The target is an AA1-like domain-containing protein from Apiospora.

Target sequence: MQFTFVAAAALFGAAMAAPAPQANEIHESLTITKFSARKTDLKGTLDGPVSHIDFQLIKSVEEGTMAFLCTADAAEGETGIKTGNNSYRCNGGTDNKNYAFSLKAVKDQSTFQLLMIHQTAPAFGYQANVEIPTYCRAGGAETMICDQVADVTADLHL

Starting minibinder: EYSIILKVDDNGTLKLELEDEKGNKKILFQLKLGDKTYILNKKDVKEVVEAIKKIFPDIKIIREEIVEENKDGSIKEFKVIYEIQ

The predicted pose of the binder on its target:
Amino acid sequence: MQFTFVAAAALFGAAMAAPAPQANEIHESLTITKFSARKTDLKGTLDGPVSHIDFQLIKSVEEGTMAFLCTADAAEGETGIKTGNNSYRCNGGTDNKNYAFSLKAVKDQSTFQLLMIHQTAPAFGYQANVEIPTYCRAGGAETMICDQVADVTADLHL
Amino acid sequence: EYSIILKVDDNGTLKLELEDEKGNKKILFQLKLGDKTYILNKKDVKEVVEAIKKIFPDIKIIREEIVEENKDGSIKEFKVIYEIQ
């Protein structure tokens, strides 16, 4: 009951002494499936830049499911996709209604840490931090291919 | 009084922040899609305010302020002042 308040309290941190607005918990749950990434594998290092990501984002609707294709590619002349606050749109969106993701980090060379985003208004939306464990294998000269080992649920919240 | 702040920063990142009575800020949402610099207009601000009301049903909005405008009249920073009911 009082933990509807938890998300708002976390936003204000310990330095905030006053009440914060309550937010709904989980806005929606999405399935990440068929995640695949490409990494540059220079000299057998598994820490090469991530040059490509693709996956499907599955949403349950009243009459079944919808699938969105989410992709990111390194820009021309660059070896890796941008990380951090840089986001890539999934297909099927409009001006201010988009599913998107960003790559935060790759943990232990094979677990991809993503921020999943559902923008529902210009500066408003819901998000989830998720980890995508993968199995990585050689994909040809100087390329590592990392494929998702099991579907992952993203529970989007404020 | 507490504030929710809607702004576009110098990098073109669209942000929604919460500010407490002491001025401490926490980012609630931000989005930077490629090289896009978002242009906030009055319709966009209205949509965000309506979304805030739906998500935070226990707040009472006291006032809305345009803190800063760009030269073209678009909004650079907008603030919603509220209290908890």

Every structure and binding outcome here comes from prediction, and nothing was measured.

## Candidate 1: L33->F

Binder L33 sits in a loop, against target S87 and R89. With phenylalanine there, the design is predicted to bind more tightly and becomes the running best. F33 keeps those neighbors and adds target Y88 and A100, while binder F29 reaches target Q127. The broad ring probably covers surface that leucine leaves open.

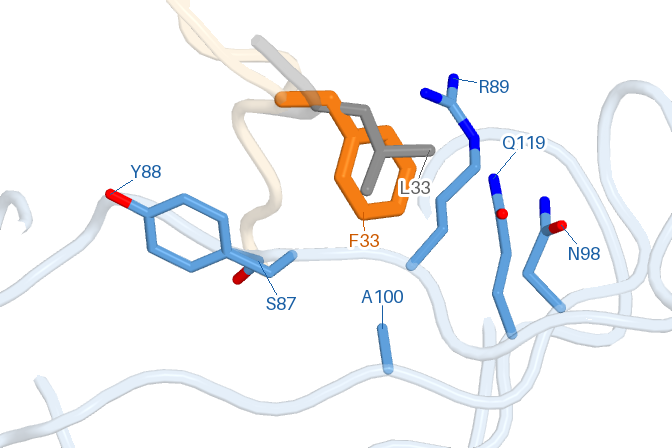
L33->F beside target S87, Y88, R89 and A100, with the old side chain gray, the new one orange and target residues blue. Throughout, dashed lines are the polar contacts of just the one model drawn; the text goes by what most predictions agree on, which may be fewer bonds.

## Candidate 2: L28->S/E47->W

Binder L28, in strand 3, only grazes target Q127, while E47 in helix 1 rests on target P122. The pair is far inferior by the score and is dropped. No reliable bound arrangement emerges. Tryptophan may crowd the proline, or serine may weaken the binder's sheet, but the effects can't be separated.

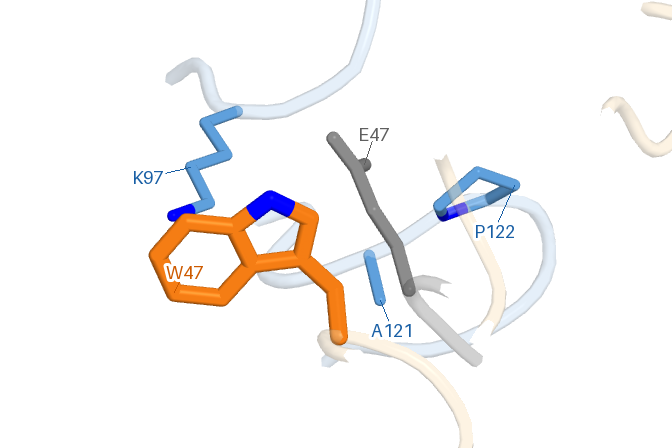
E47->W near target K97, A121 and P122.

## Candidate 3: L16->V

In strand 2, binder L16 touches target F124. Valine leaves predicted binding about the same, so the running best keeps leucine. V16 touches target A123 and F124, and small gains and losses elsewhere seem to cancel. A shorter hydrophobic side chain apparently serves as well.

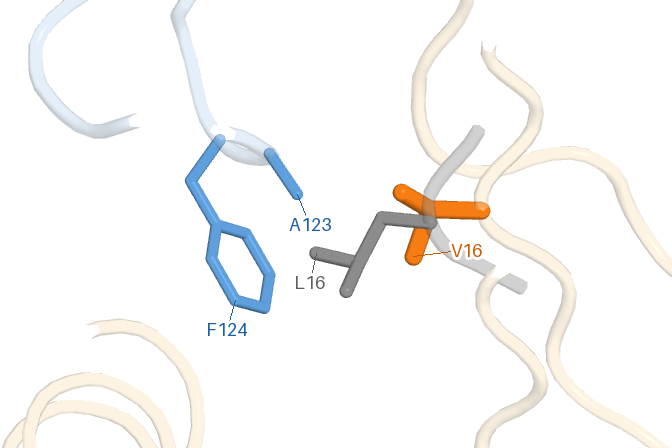
L16->V next to target A123 and F124.

## Candidate 4: L16->K/D44->F

This candidate replaces binder L16, on target F124, together with helix residue D44, on target P122. It is predicted to bind much more weakly than the running best and is discarded. The model finds no convincing placement. Since valine is tolerated at 16, putting a charge in that greasy spot is a plausible cause, though the bulky F44 could matter too.

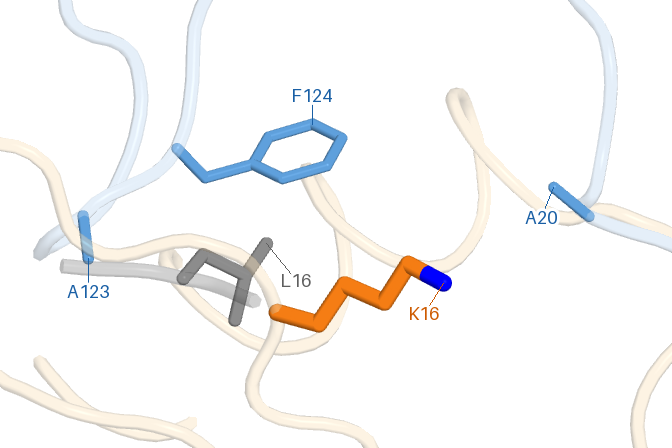
L16->K near target A20, A123 and F124, with the variant laid onto the earlier design's pose.

## Candidate 5: E47->K/A51->G

Both binder residues are in helix 1, with E47 against target P122 and A51 against target F124. The result is a much poorer predicted binder, and neither change is kept. K47 still touches the proline, but G51 hardly reaches F124. Glycine removes a packing methyl group and tends to destabilize helices, and the charge reversal may add to the cost.

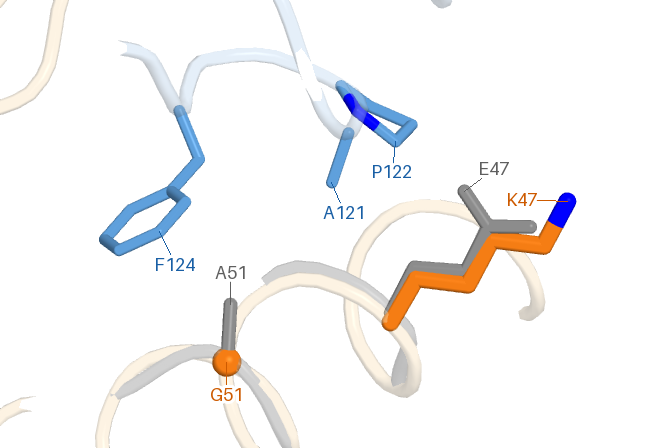
E47->K/A51->G beside target A121, P122 and F124.

## Candidate 6: D20->E/E47->A

In the running best, binder D20 in strand 2 touches target A18, and E47 touches target P122. This combination is predicted to bind more weakly and is set aside. A47 stays on the proline, while E20 has no consistent partner. Binder Y2 and L18 lose target P19 and A20, although the helix gains contacts near target N24. Either that rearrangement or the missing charge at 47 could be responsible.

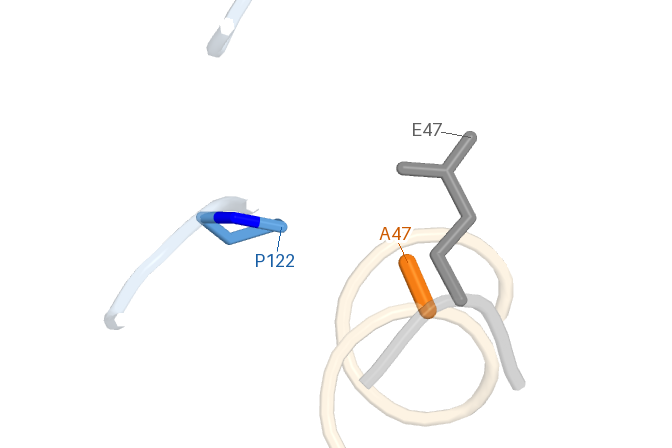
E47->A next to target P122.

## Candidate 7: Y2->P

Binder Y2, in strand 1, lies against target A18 and P19. The score is essentially unchanged with proline, and tyrosine stays. P2 makes no lasting target contact, while binder L18 picks up target P21 and D44 hydrogen-bonds to target N96. The tyrosine's packing appears dispensable or easily compensated.

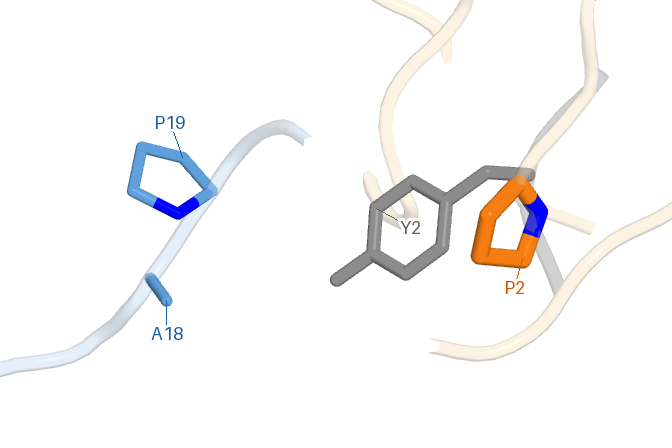
Y2->P near target A18 and P19.

## Candidate 8: F33->L/D44->K

Binder F33, which covers target S87, Y88, R89 and A100, returns to leucine, and D44, on target P122, reverses its charge. Predicted binding is far weaker, so the running best stands. No dependable complex is predicted. The starting design already has L33, so the reversion alone seems an incomplete explanation, and lysine at 44 is suspect.

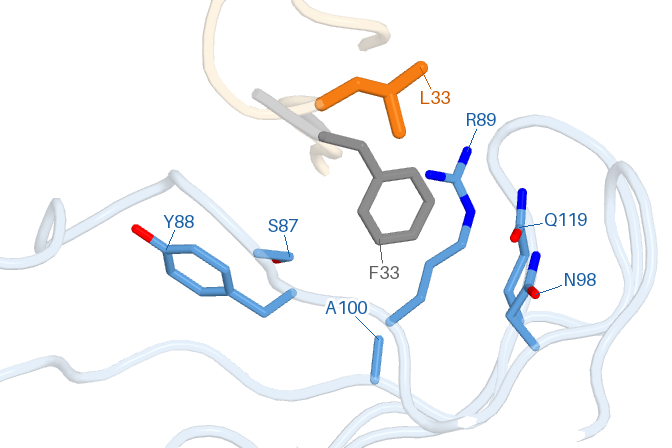
F33->L near target S87, Y88, R89 and A100, with the variant laid onto the earlier design's pose.

## Candidate 9: V48->I

Binder V48 in helix 1 contacts target P122. Isoleucine makes a poorer predicted binder than the running best and is not adopted. I48 touches both P122 and A123 of the target, but binder F29 loses target Q127 and F56 loses target L158. The extra carbon may nudge a snug interface out of position, though the contacts alone don't settle it.

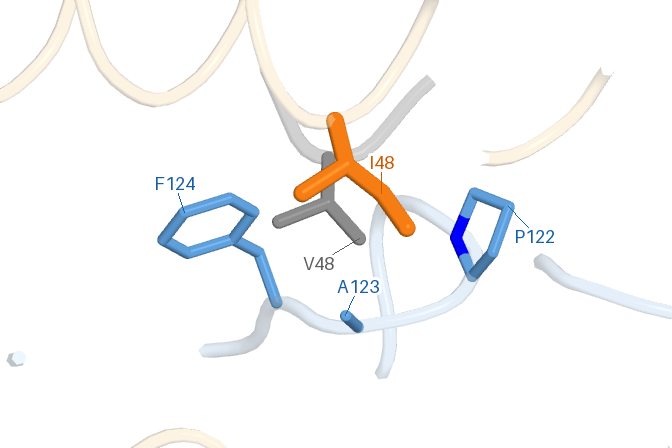
V48->I beside target P122, A123 and F124.

## Candidate 10: L18->A/K32->A

Binder L18 in strand 2 leans on target A18 and A20, and loop residue K32 forms a backbone-to-backbone hydrogen bond with target S87. The double change is inferior by the score and goes no further. The hydrogen bond survives, as it needs no side chain. The new alanine at 18 no longer holds the target, the binder shifts, and its I84 leaves target P19. Lost leucine packing is the likelier cause, but it isn't tested alone.

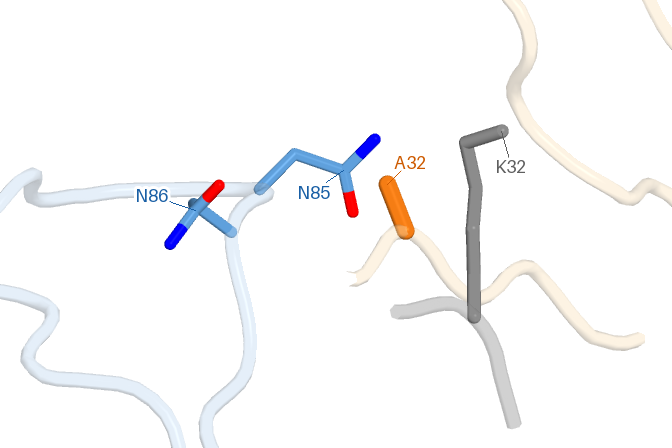
K32->A near target N85 and N86.

## Candidate 11: F56->L

Binder F56, in a loop after helix 1, touches target P21, Q22 and L158. Leucine is about level with the running best by the score, and is not carried forward. The binder shifts, and L56 merely brushes target A20. Losing the phenylalanine's contacts at so little cost suggests they contribute little.

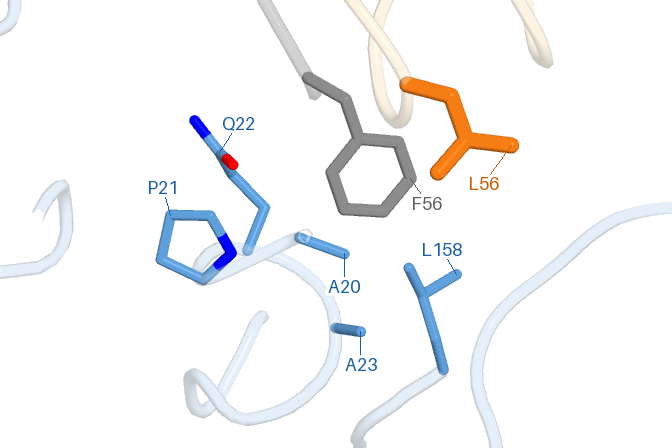
F56->L near target A20, P21, Q22 and L158.

## Candidate 12: K26->E/F29->Y

Both are in the binder's strand 3. K26 has no regular target partner, whereas F29 nestles among target I117, A123, F124, G125 and Q127. This candidate is a far poorer predicted binder and is rejected. E26 also stays clear of the target. Y29 keeps most of its neighbors but loses Q127, and binder L31 loses target I117. The added hydroxyl probably fits badly in this largely nonpolar site, although an indirect effect of E26 remains possible.

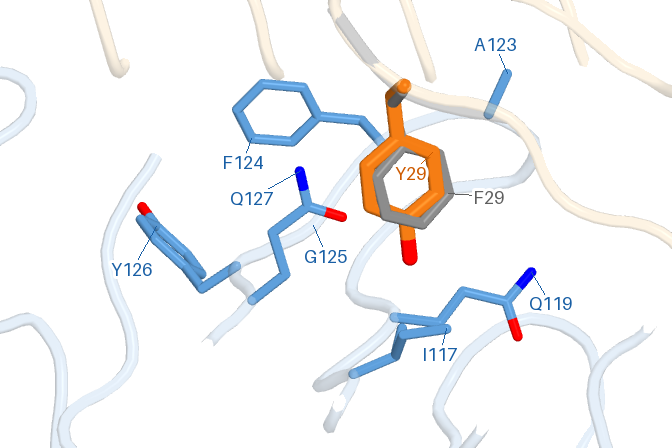
F29->Y among target I117, A123, F124, G125 and Q127, with the old binder laid onto the new pose.

## Candidate 13: F56->W

Binder F56, on target P21, Q22 and L158, now gets a larger ring. The design is predicted to bind more tightly and takes over as the running best. W56 lies along target P19, A20 and P21, while binder I52 gains target F124 and I55 gains P21. Aromatic faces pair well with proline rings, and the indole likely spans this stretch in a way neither phenylalanine nor leucine can.

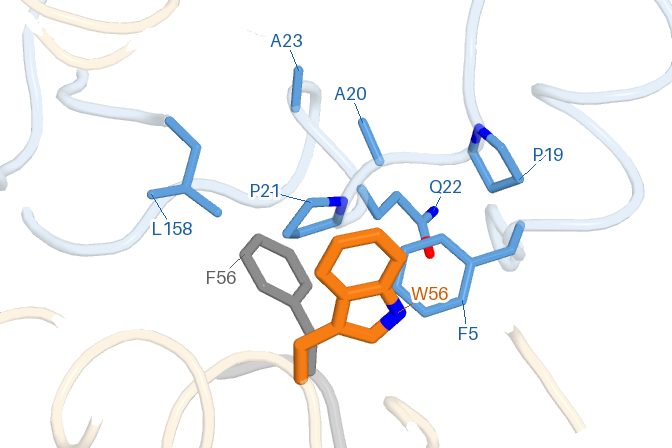
F56->W near target P19, A20, P21, Q22 and L158.

## Candidate 14: K36->E/V48->T

Binder loop residue K36 has no persistent target contact, and V48 rests on target P122. Together the changes are superior by the score, and both join the running best. E36 forms a salt bridge with target R89, and T48 touches target A123 and hydrogen-bonds to its backbone. Binder Y38 also gains hydrogen bonds to target Q119 and the P122 backbone. Glutamate complements the arginine, and threonine, unlike isoleucine, adds a polar group at valine's size. Either or both could explain the gain.

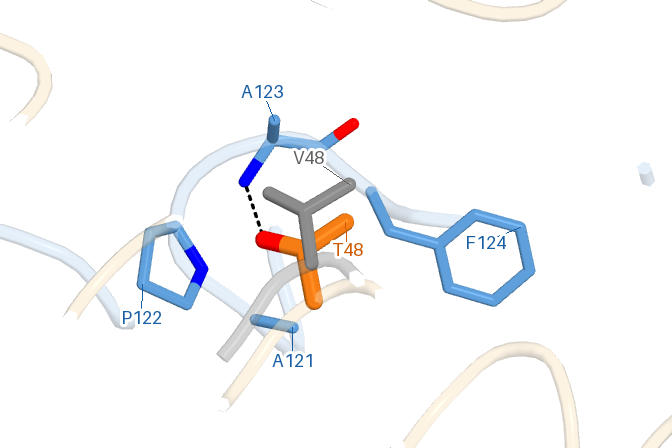
V48->T beside target P122, A123 and F124.

## Candidate 15: L31->I

In strand 3, binder L31 sits against target I117 and Q119. Isoleucine is predicted to bind about as tightly, and the running best is unchanged. I31 keeps the same partners, so the site seems to accept either shape. Binder Y38 loses its newly gained hydrogen bonds, while some packing returns elsewhere.

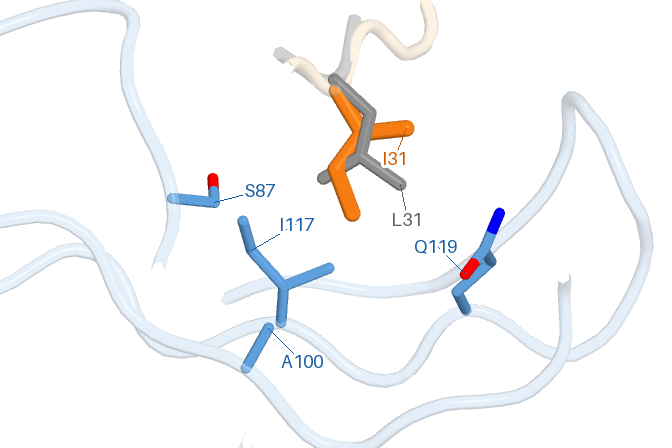
L31->I near target I117 and Q119.

## The final design

The best overall is candidate 14, carrying L33->F/K36->E/V48->T/F56->W. It is a far better predicted binder than the starting design, with a confidently modelled interface.

Final sequence: EYSIILKVDDNGTLKLELEDEKGNKKILFQLKFGDETYILNKKDVKETVEAIKKIWPDIKIIREEIVEENKDGSIKEFKVIYEIQ

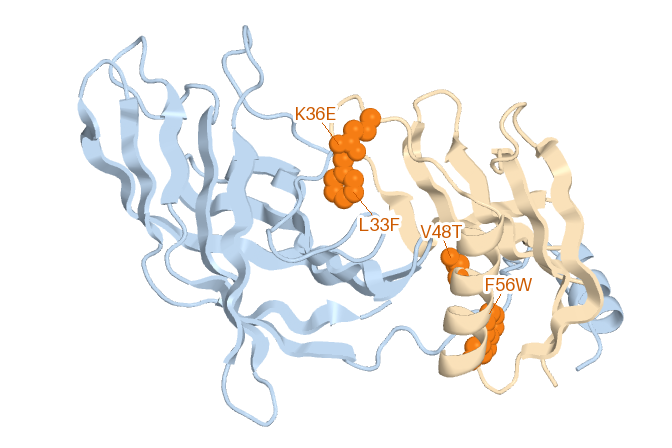
The final complex, with the target pale blue, the binder pale orange and side chains that differ from the start as orange spheres.

## What this target wants

The predictions favor a hydrophobic center over target I117 and P122 to G125, supplied by binder F29, L31, L16 and helix 1. Position 29 appears to suit phenylalanine, while 16 also accepts valine and 31 isoleucine. The best-supported gains, each from a single change, are aromatic: phenylalanine at 33 against target S87 to R89 and A100, and tryptophan at 56 along target P19 to P21.

Around that center, the predictions favor matched polar groups. Glutamate at 36 for target R89 and threonine at 48 for the A123 backbone help as a pair. Binder D44 and E47 look worth keeping, since in the final model they hydrogen-bond to target N96 and form a salt bridge with target K97, respectively.

The predictions argue against isoleucine at 48. With less certainty, because these changes only occur in pairs, they also disfavor lysine at 16, tyrosine at 29, alanine at 18, glycine at 51 and replacing the acids at 44 and 47.